# Side-chain swaps in a minibinder against KdsC

The binder covers a mostly helical surface of the bacterial enzyme KdsC (3-deoxy-D-manno-octulosonate 8-phosphate phosphatase), where the start of the chain lies beside a stretch near its far end. The patch mixes hydrophobic side chains with polar groups and charges.

Target sequence: MRYSEDAFLRAQKVKMIILDVDGVLTDGSVCVGAEGELFKTFNVRDGLGITLAQKEGIKTAIITGRESKMLAFRAKELKINAFYQNKKNKIPAYHELQAEFNLKPEEFAYIGDDLFDLAVMNDVGFPATVADATDEAKSVAIFESDFDGGHGAVRQIIEFILKAQGKWQDIVNRYMTIEAESKTNDTVSQ

Starting 64-residue minibinder: PAWLRAKNPQEMVRANQAFIDELEARVGGPERVDRLSEEDQREYRHARERVEALEEEFGITPDQ

A model of the two together, with the target as the first chain:
């Protein structure tokens, strides 16, 4: 993973993570049949990462330029706090998130991979990207995952944020005990 | 918290270590941190992890 020297300083301030979908939560594949989208493939490690961030009090949001029933199902399953579809210009949704949650730019992470993400990535405190992102997204990001979109990149970025906040070891320890694990597994989605 | 105001990794390490030292002093030593409230024990563990993460990633210690 590649990250700037002040990435820890910025990660500790994150209160909301905004996620792009295509090329971030997915590998960028578009599976289309004669009548529309056939399916999307999501990574279970990313799903658990998102749920763990939420359990530690970090809010999550999705802003995507596409519309997808499969994505809507996944967002509901993961209990995403705010969900925006059909937003090719991501700035208005990002401003709505700032107002709704009373958050400053420095309190956001944005995980993006392509040109549509650059405006928001350039404004947030913790812009992050995936290994197969465009050069432009990588140049704006302060953290670049080792993993491609849809292959655990979001999970690695969340782990870094939680470690910077000092919360990761407690999470691991909760899964290492029978009683804590039972409670965690009953309420945590992947 | 003082570490949220840090301007570089060294300030962040020192701010977290100062918090650790304060909590340890409150109970008379690191072996007695189990006498802290549940909230303070949680914050103590979080501060320890932040220091360890910064040392691992940057080779920085509170004495630098």
């Amino acid at each position: 993973m590649r990250y700037s020297e002040d990435a820890f300083l910025r990660a500790q301030k994150v209160k909301m993570i905004i996620l792009d979908v295509d090329g971030v939560l997915t590998d960028g594949s578009v599976c289309v049949g004669a009548e529309g989208e056939l399916f999307k493939t999501f990574n279970v490690r990313d799903g658990l990462g998102i749920t763990l961030a939420q359990k530690e009090g970090i809010k999550t949001a999705i802003i995507t330029g596409r519309e997808s029933k499969m994505l809507a199902f996944r967002a509901k399953e993961l209990k995403i706090n705010a969900f925006y579809q059909n937003k090719k210009n991501k700035i208005p949704a990002y401003h709505e998130l700032q107002a709704e949650f009373n958050l400053k730019p420095e309190e956001f992470a944005y995980i993006g991979d392509d040109l549509f993400d650059l405006a928001v990535m350039n404004d947030v405190g913790f812009p992050a990207t995936v290994a197969d992102a465009t050069d432009e997204a990588k140049s704006v990001a302060i953290f670049e995952s080792d993993f491609d979109g849809g292959h655990g990149a979001v999970r690695q970025i969340i782990e870094f944020i939680l470690k910077a906040q000092g919360k990761w070891q407690d999470i691991v320890n909760r899964y290492m005990t029978i009683e804590a694990e039972s409670k965690t597994n009953d309420t945590v989605s992947q | 918290p003082a570490w949220l105001r840090a301007k570089n990794p060294q300030e962040m390490v020192r701010a977290n270590q100062a918090f650790i030292d304060e909590l340890e002093a409150r109970v008379g030593g690191p072996e007695r941190v189990d006498r802290l409230s549940e909230e303070d024990q949680r914050e103590y563990r979080h501060a320890r992890e932040r220091v360890e993460a910064l040392e691992e990633e940057f080779g920085i210690t509170p004495d630098q």

All structures and outcomes here are computed rather than measured, so even a plausible effect on binding is only a prediction. Each trial makes one or more swaps in the baseline, the best binder design up to that point.

## Trial 1: M12→L

What does M12→L do in the binder's first helix?

Result: A large predicted loss. The methionine rests against target L9 and Q12, whereas the leucine variant cannot be placed reliably on the target. Both residues are hydrophobic, so the branched shape of leucine may be the difficulty.

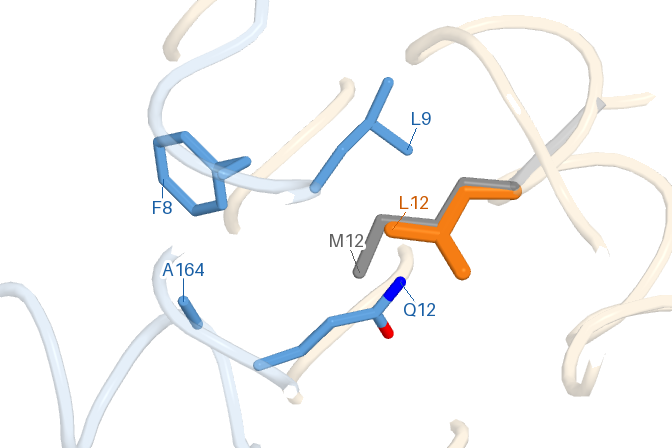
M12→L overlaid on the earlier design's pose, with the old side chain gray, the new one orange, and target F8, L9, Q12 and A164 blue. These views use one predicted model apiece and draw its polar contacts as dashes; the text goes by what most predictions agree on, which may be fewer bonds.

## Trial 2: P9→K + A53→G

How does the binder fare with P9→K + A53→G, in its first and second helices?

Result: It is predicted to bind far worse. Binder P9 grazes target E5 and L9, and binder A53 lies against target F8, but the variant has no dependable pose. Glycine removes a methyl group and may loosen the helix, although either swap could be responsible.

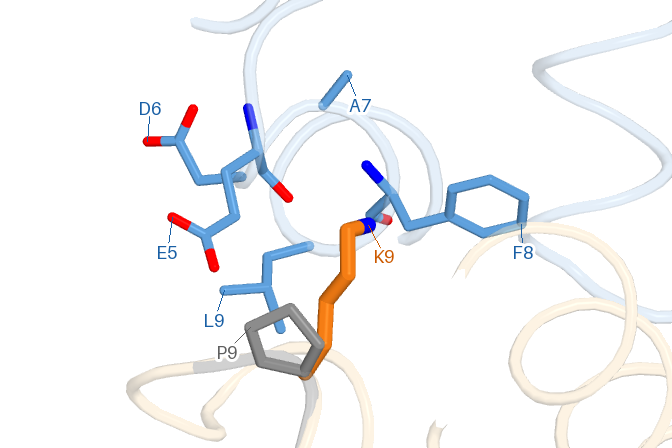
P9→K overlaid on the earlier pose, near target E5, F8 and L9.

## Trial 3: L4→D + R45→P

What follows from L4→D + R45→P, in the binder's opening loop and second helix?

Result: Predicted binding is much weaker. In the baseline, L4 meets target Q12 and R45 forms a salt bridge with target D170. After the swaps, the binder's placement is uncertain. Aspartate puts a charge in place of a hydrophobic contact, while proline removes a charge and tends to break helices; their effects cannot be separated here.

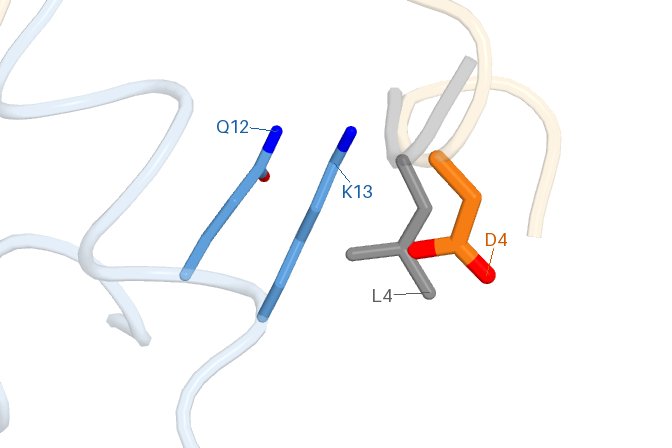
L4→D overlaid on the earlier pose, beside target Q12 and K13.

## Trial 4: A6→M + P9→D

What is the effect of A6→M + P9→D, in the opening loop and first helix?

Result: The predicted effect is strongly negative. Both original residues brush target L9, and binder P9 also skims target E5. No trustworthy pose emerges for the variant. Aspartate might repel E5, or methionine might crowd the loop.

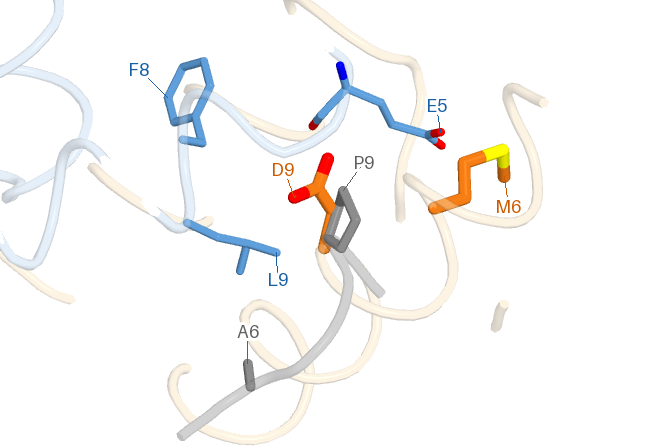
A6→M + P9→D overlaid on the earlier pose, with target E5, F8 and L9.

## Trial 5: A53→E

How does A53→E, in the second helix, compare with the baseline?

Result: It is expected to reduce affinity sharply. Alanine fits against the ring of target F8, and with glutamate the binder finds no convincing position. A longer, charged side chain probably suits this close hydrophobic contact poorly.

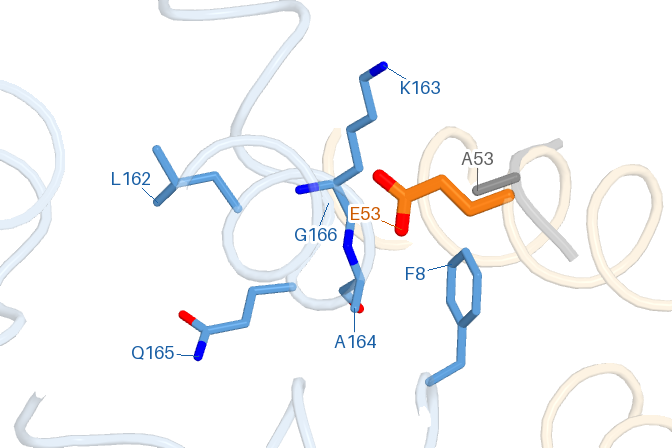
A53→E overlaid on the earlier pose, near target F8, K163 and A164.

## Trial 6: M12→N

What happens with M12→N in the first helix?

Result: A predicted gain, and the swap is carried forward. Asparagine keeps the contact with target L9 and adds a hydrogen bond to target Q12, an amide pairing that may explain the benefit. Binder L4 also gains contact with target K13, and binder P9 with target E5. In exchange, binder W3 loses its backbone hydrogen bond to Q12, and binder E57 its contact with target F8.

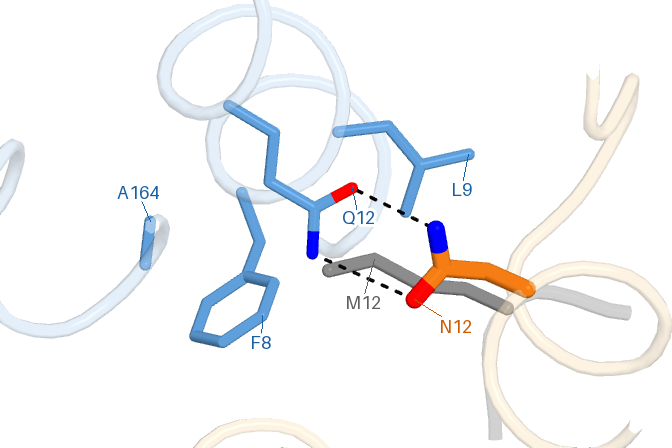
M12→N with target F8, L9, Q12 and A164.

## Trial 7: H46→R

What does H46→R bring to the second helix?

Result: Predicted binding is essentially unchanged, so the baseline keeps H46. Both side chains lie along target G166 and K167. Arginine trades a hydrogen bond to target D170 for a salt bridge with target E56, but also sits near the positive charge of K167. These effects may cancel.

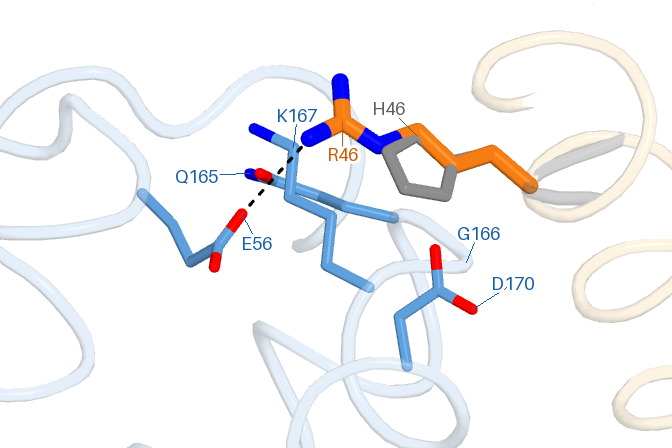
H46→R among target E56, G166, K167 and D170.

## Trial 8: R45→K

How does the design respond to R45→K in the same helix?

Result: It is predicted to bind worse. Lysine retains the salt bridge with target D170, but binder H46 loses its hydrogen bond to that residue. Binder E49 also parts from target W168, losing a hydrogen bond to its backbone. Charge alone seems insufficient, and arginine may help position its neighbours.

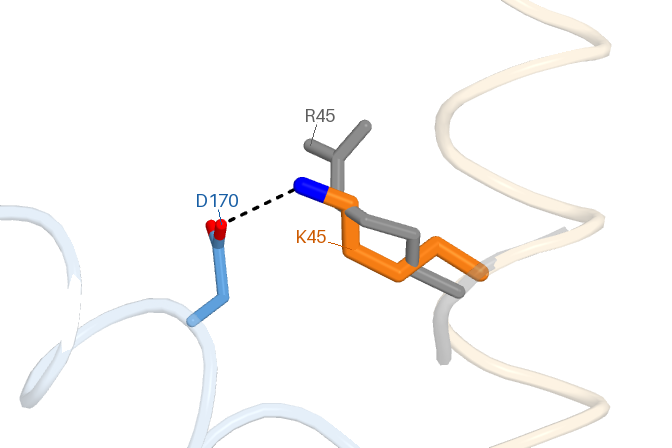
R45→K beside target D170.

## Trial 9: E49→G

What comes of E49→G, further along the second helix?

Result: A large predicted gain, and G49 joins the baseline. Glutamate hydrogen-bonds to the backbone of target K167, W168 and Q169, whereas glycine only skims target G166. Binder R50 gains contact with G166, while binder H46 loses its hydrogen bond to target D170. The contacts do not readily explain the gain; perhaps confining a charged side chain here costs more than its hydrogen bonds repay.

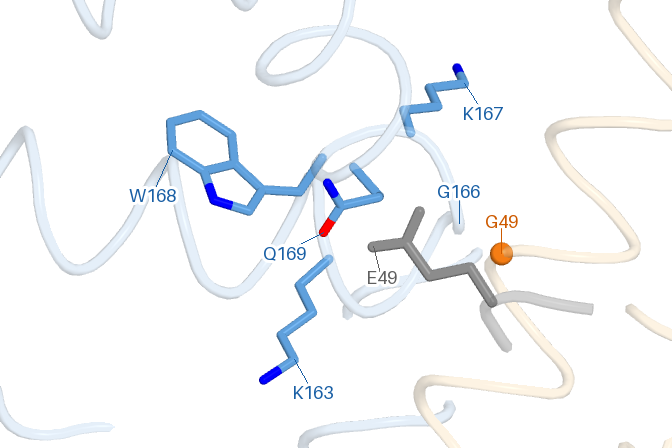
E49→G facing target G166, K167, W168 and Q169.

## Trial 10: P9→L + E57→L

Where does P9→L + E57→L, in the first and second helices, leave the design?

Result: Predicted binding is stronger, and both swaps enter the baseline. Where proline only grazes target L9, the new leucine meets target E5, F8 and L9. Binder L57 gives up glutamate's hydrogen bond to target Y3, stays against F8 and reaches target F160. Fuller hydrophobic cover around F8 is a plausible cause, though neither swap can be credited alone.

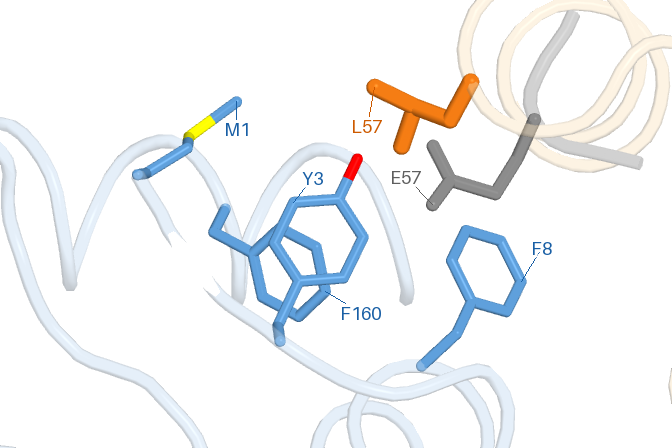
E57→L with target Y3, F8 and F160.

## Trial 11: N12→S

What does N12→S do in the first helix?

Result: The predicted effect is negative. Serine makes only glancing contact with target L9 and Q12, and the hydrogen bond to Q12 disappears. It seems too short for this position, and a new contact between binder R50 and target A164 does not make up the difference.

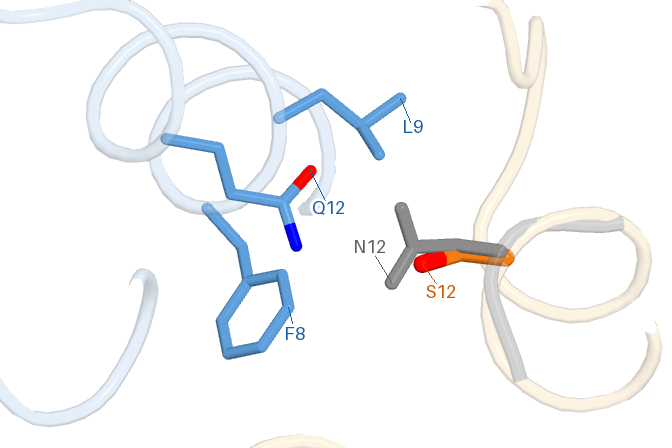
N12→S with target F8, L9 and Q12.

## Trial 12: A6→G

How does A6→G in the opening loop fare?

Result: The variant is predicted to bind far worse. Alanine lightly touches target L9, and glycine is just as marginal against target E5. However, binder W3 and L4 both lose contact with target Q12, suggesting that alanine helps hold the loop in a shape that the more flexible glycine does not maintain.

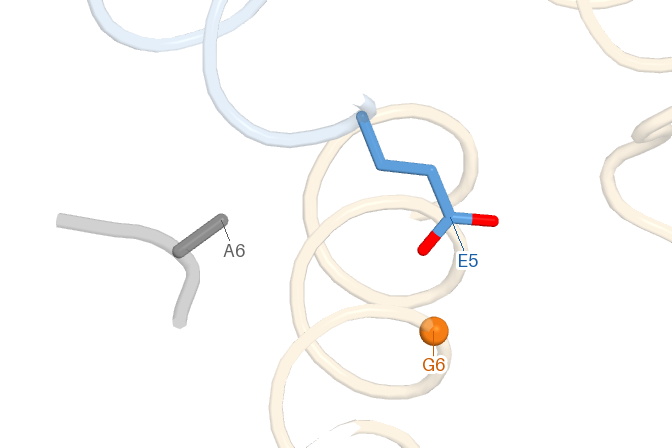
A6→G near target E5, with the old binder overlaid on the new pose.

## Trial 13: E52→H + F58→D

What is the effect of E52→H + F58→D, both in the second helix?

Result: A large predicted loss. Binder E52 scarcely reaches target Q169, while binder F58 nestles against target Y3, E5 and F8. Neither replacement keeps a stable contact. Exchanging an aromatic ring for a negative charge near E5 is the likelier cause, but the pair does not isolate it.

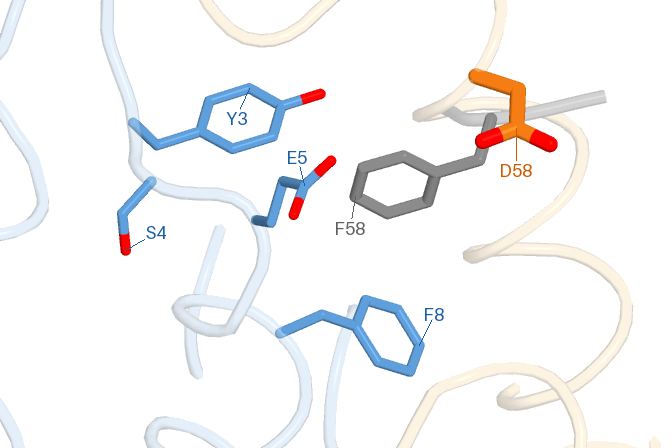
F58→D with target Y3, S4, E5 and F8.

## Trial 14: R50→H

What happens with R50→H in the second helix?

Result: The swap is expected to reduce affinity greatly. Like arginine, histidine lies against target Q165 and G166 and hydrogen-bonds to the Q165 backbone. It even adds hydrogen bonds to target Q12 and the backbone of target A164, so the contacts leave this loss unexplained.

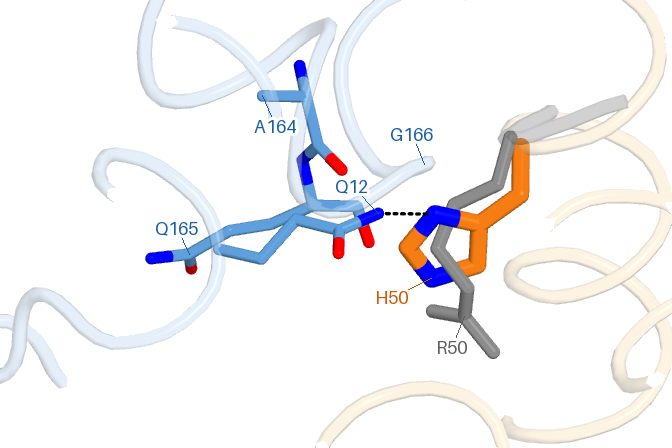
R50→H among target Q12, A164, Q165 and G166.

## Trial 15: N12→L

How does N12→L in the first helix compare with the baseline?

Result: Predicted binding is weaker. Leucine touches target F8, L9 and Q12, but its side chain cannot form asparagine's hydrogen bond, and binder W3 loses contact with Q12. Together with trial 1, this suggests that a branched hydrophobic residue fits poorly here.

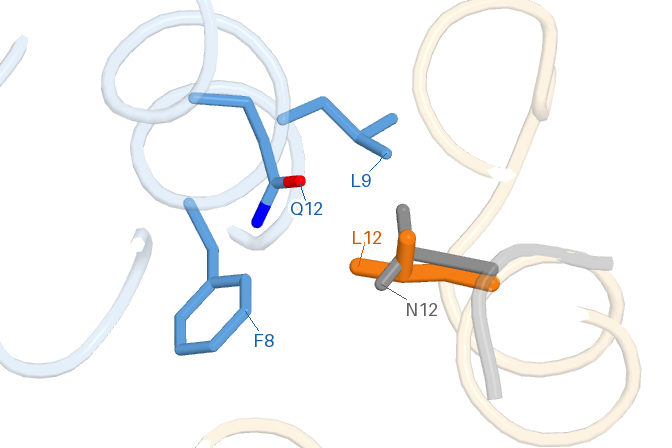
N12→L with target F8, L9 and Q12.

## The resulting design

The best design overall is the baseline from trial 10, carrying P9→L + M12→N + E49→G + E57→L. It is predicted to bind far better than the start, and its interface is modelled with confidence.

Final sequence: PAWLRAKNLQENVRANQAFIDELEARVGGPERVDRLSEEDQREYRHARGRVEALEELFGITPDQ

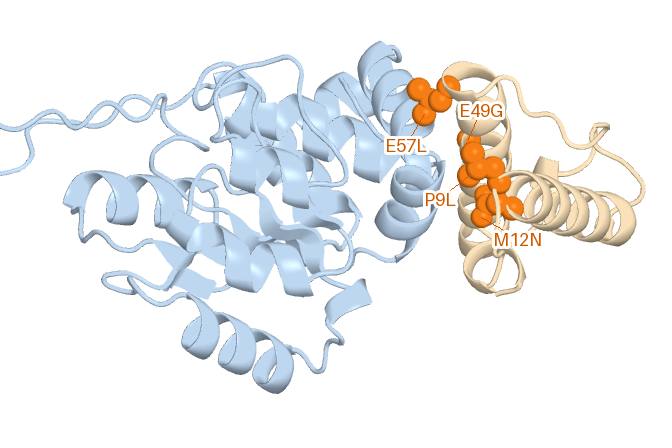
The whole final complex, with the target pale blue, the binder pale orange, and side chains that differ from the start as orange spheres.

## What this target wants from a binder

The predictions favor hydrophobic cover around target F8, supplied by binder L9, A53, L54, L57 and F58. The leucines at 9 and 57 are supported only as a pair, and L54 only by its contact. Beside target Q12, they favor a hydrogen-bonding asparagine at binder position 12 over methionine, serine or leucine, with binder A6 apparently keeping W3 and L4 in place.

Along target Q165 to D170, the favored binder has arginine at both 45 and 50, the first for a salt bridge and the second against the target backbone. Glycine is much preferred to glutamate at binder position 49, while 46 accepts histidine or arginine.

The predictions argue against glutamate at binder position 53, glycine at 6, histidine at 50 and lysine at 45. Paired swaps also caution against aspartate at 4 or 58, a charge at 9, proline at 45 and glycine at 53, though their separate effects are unknown.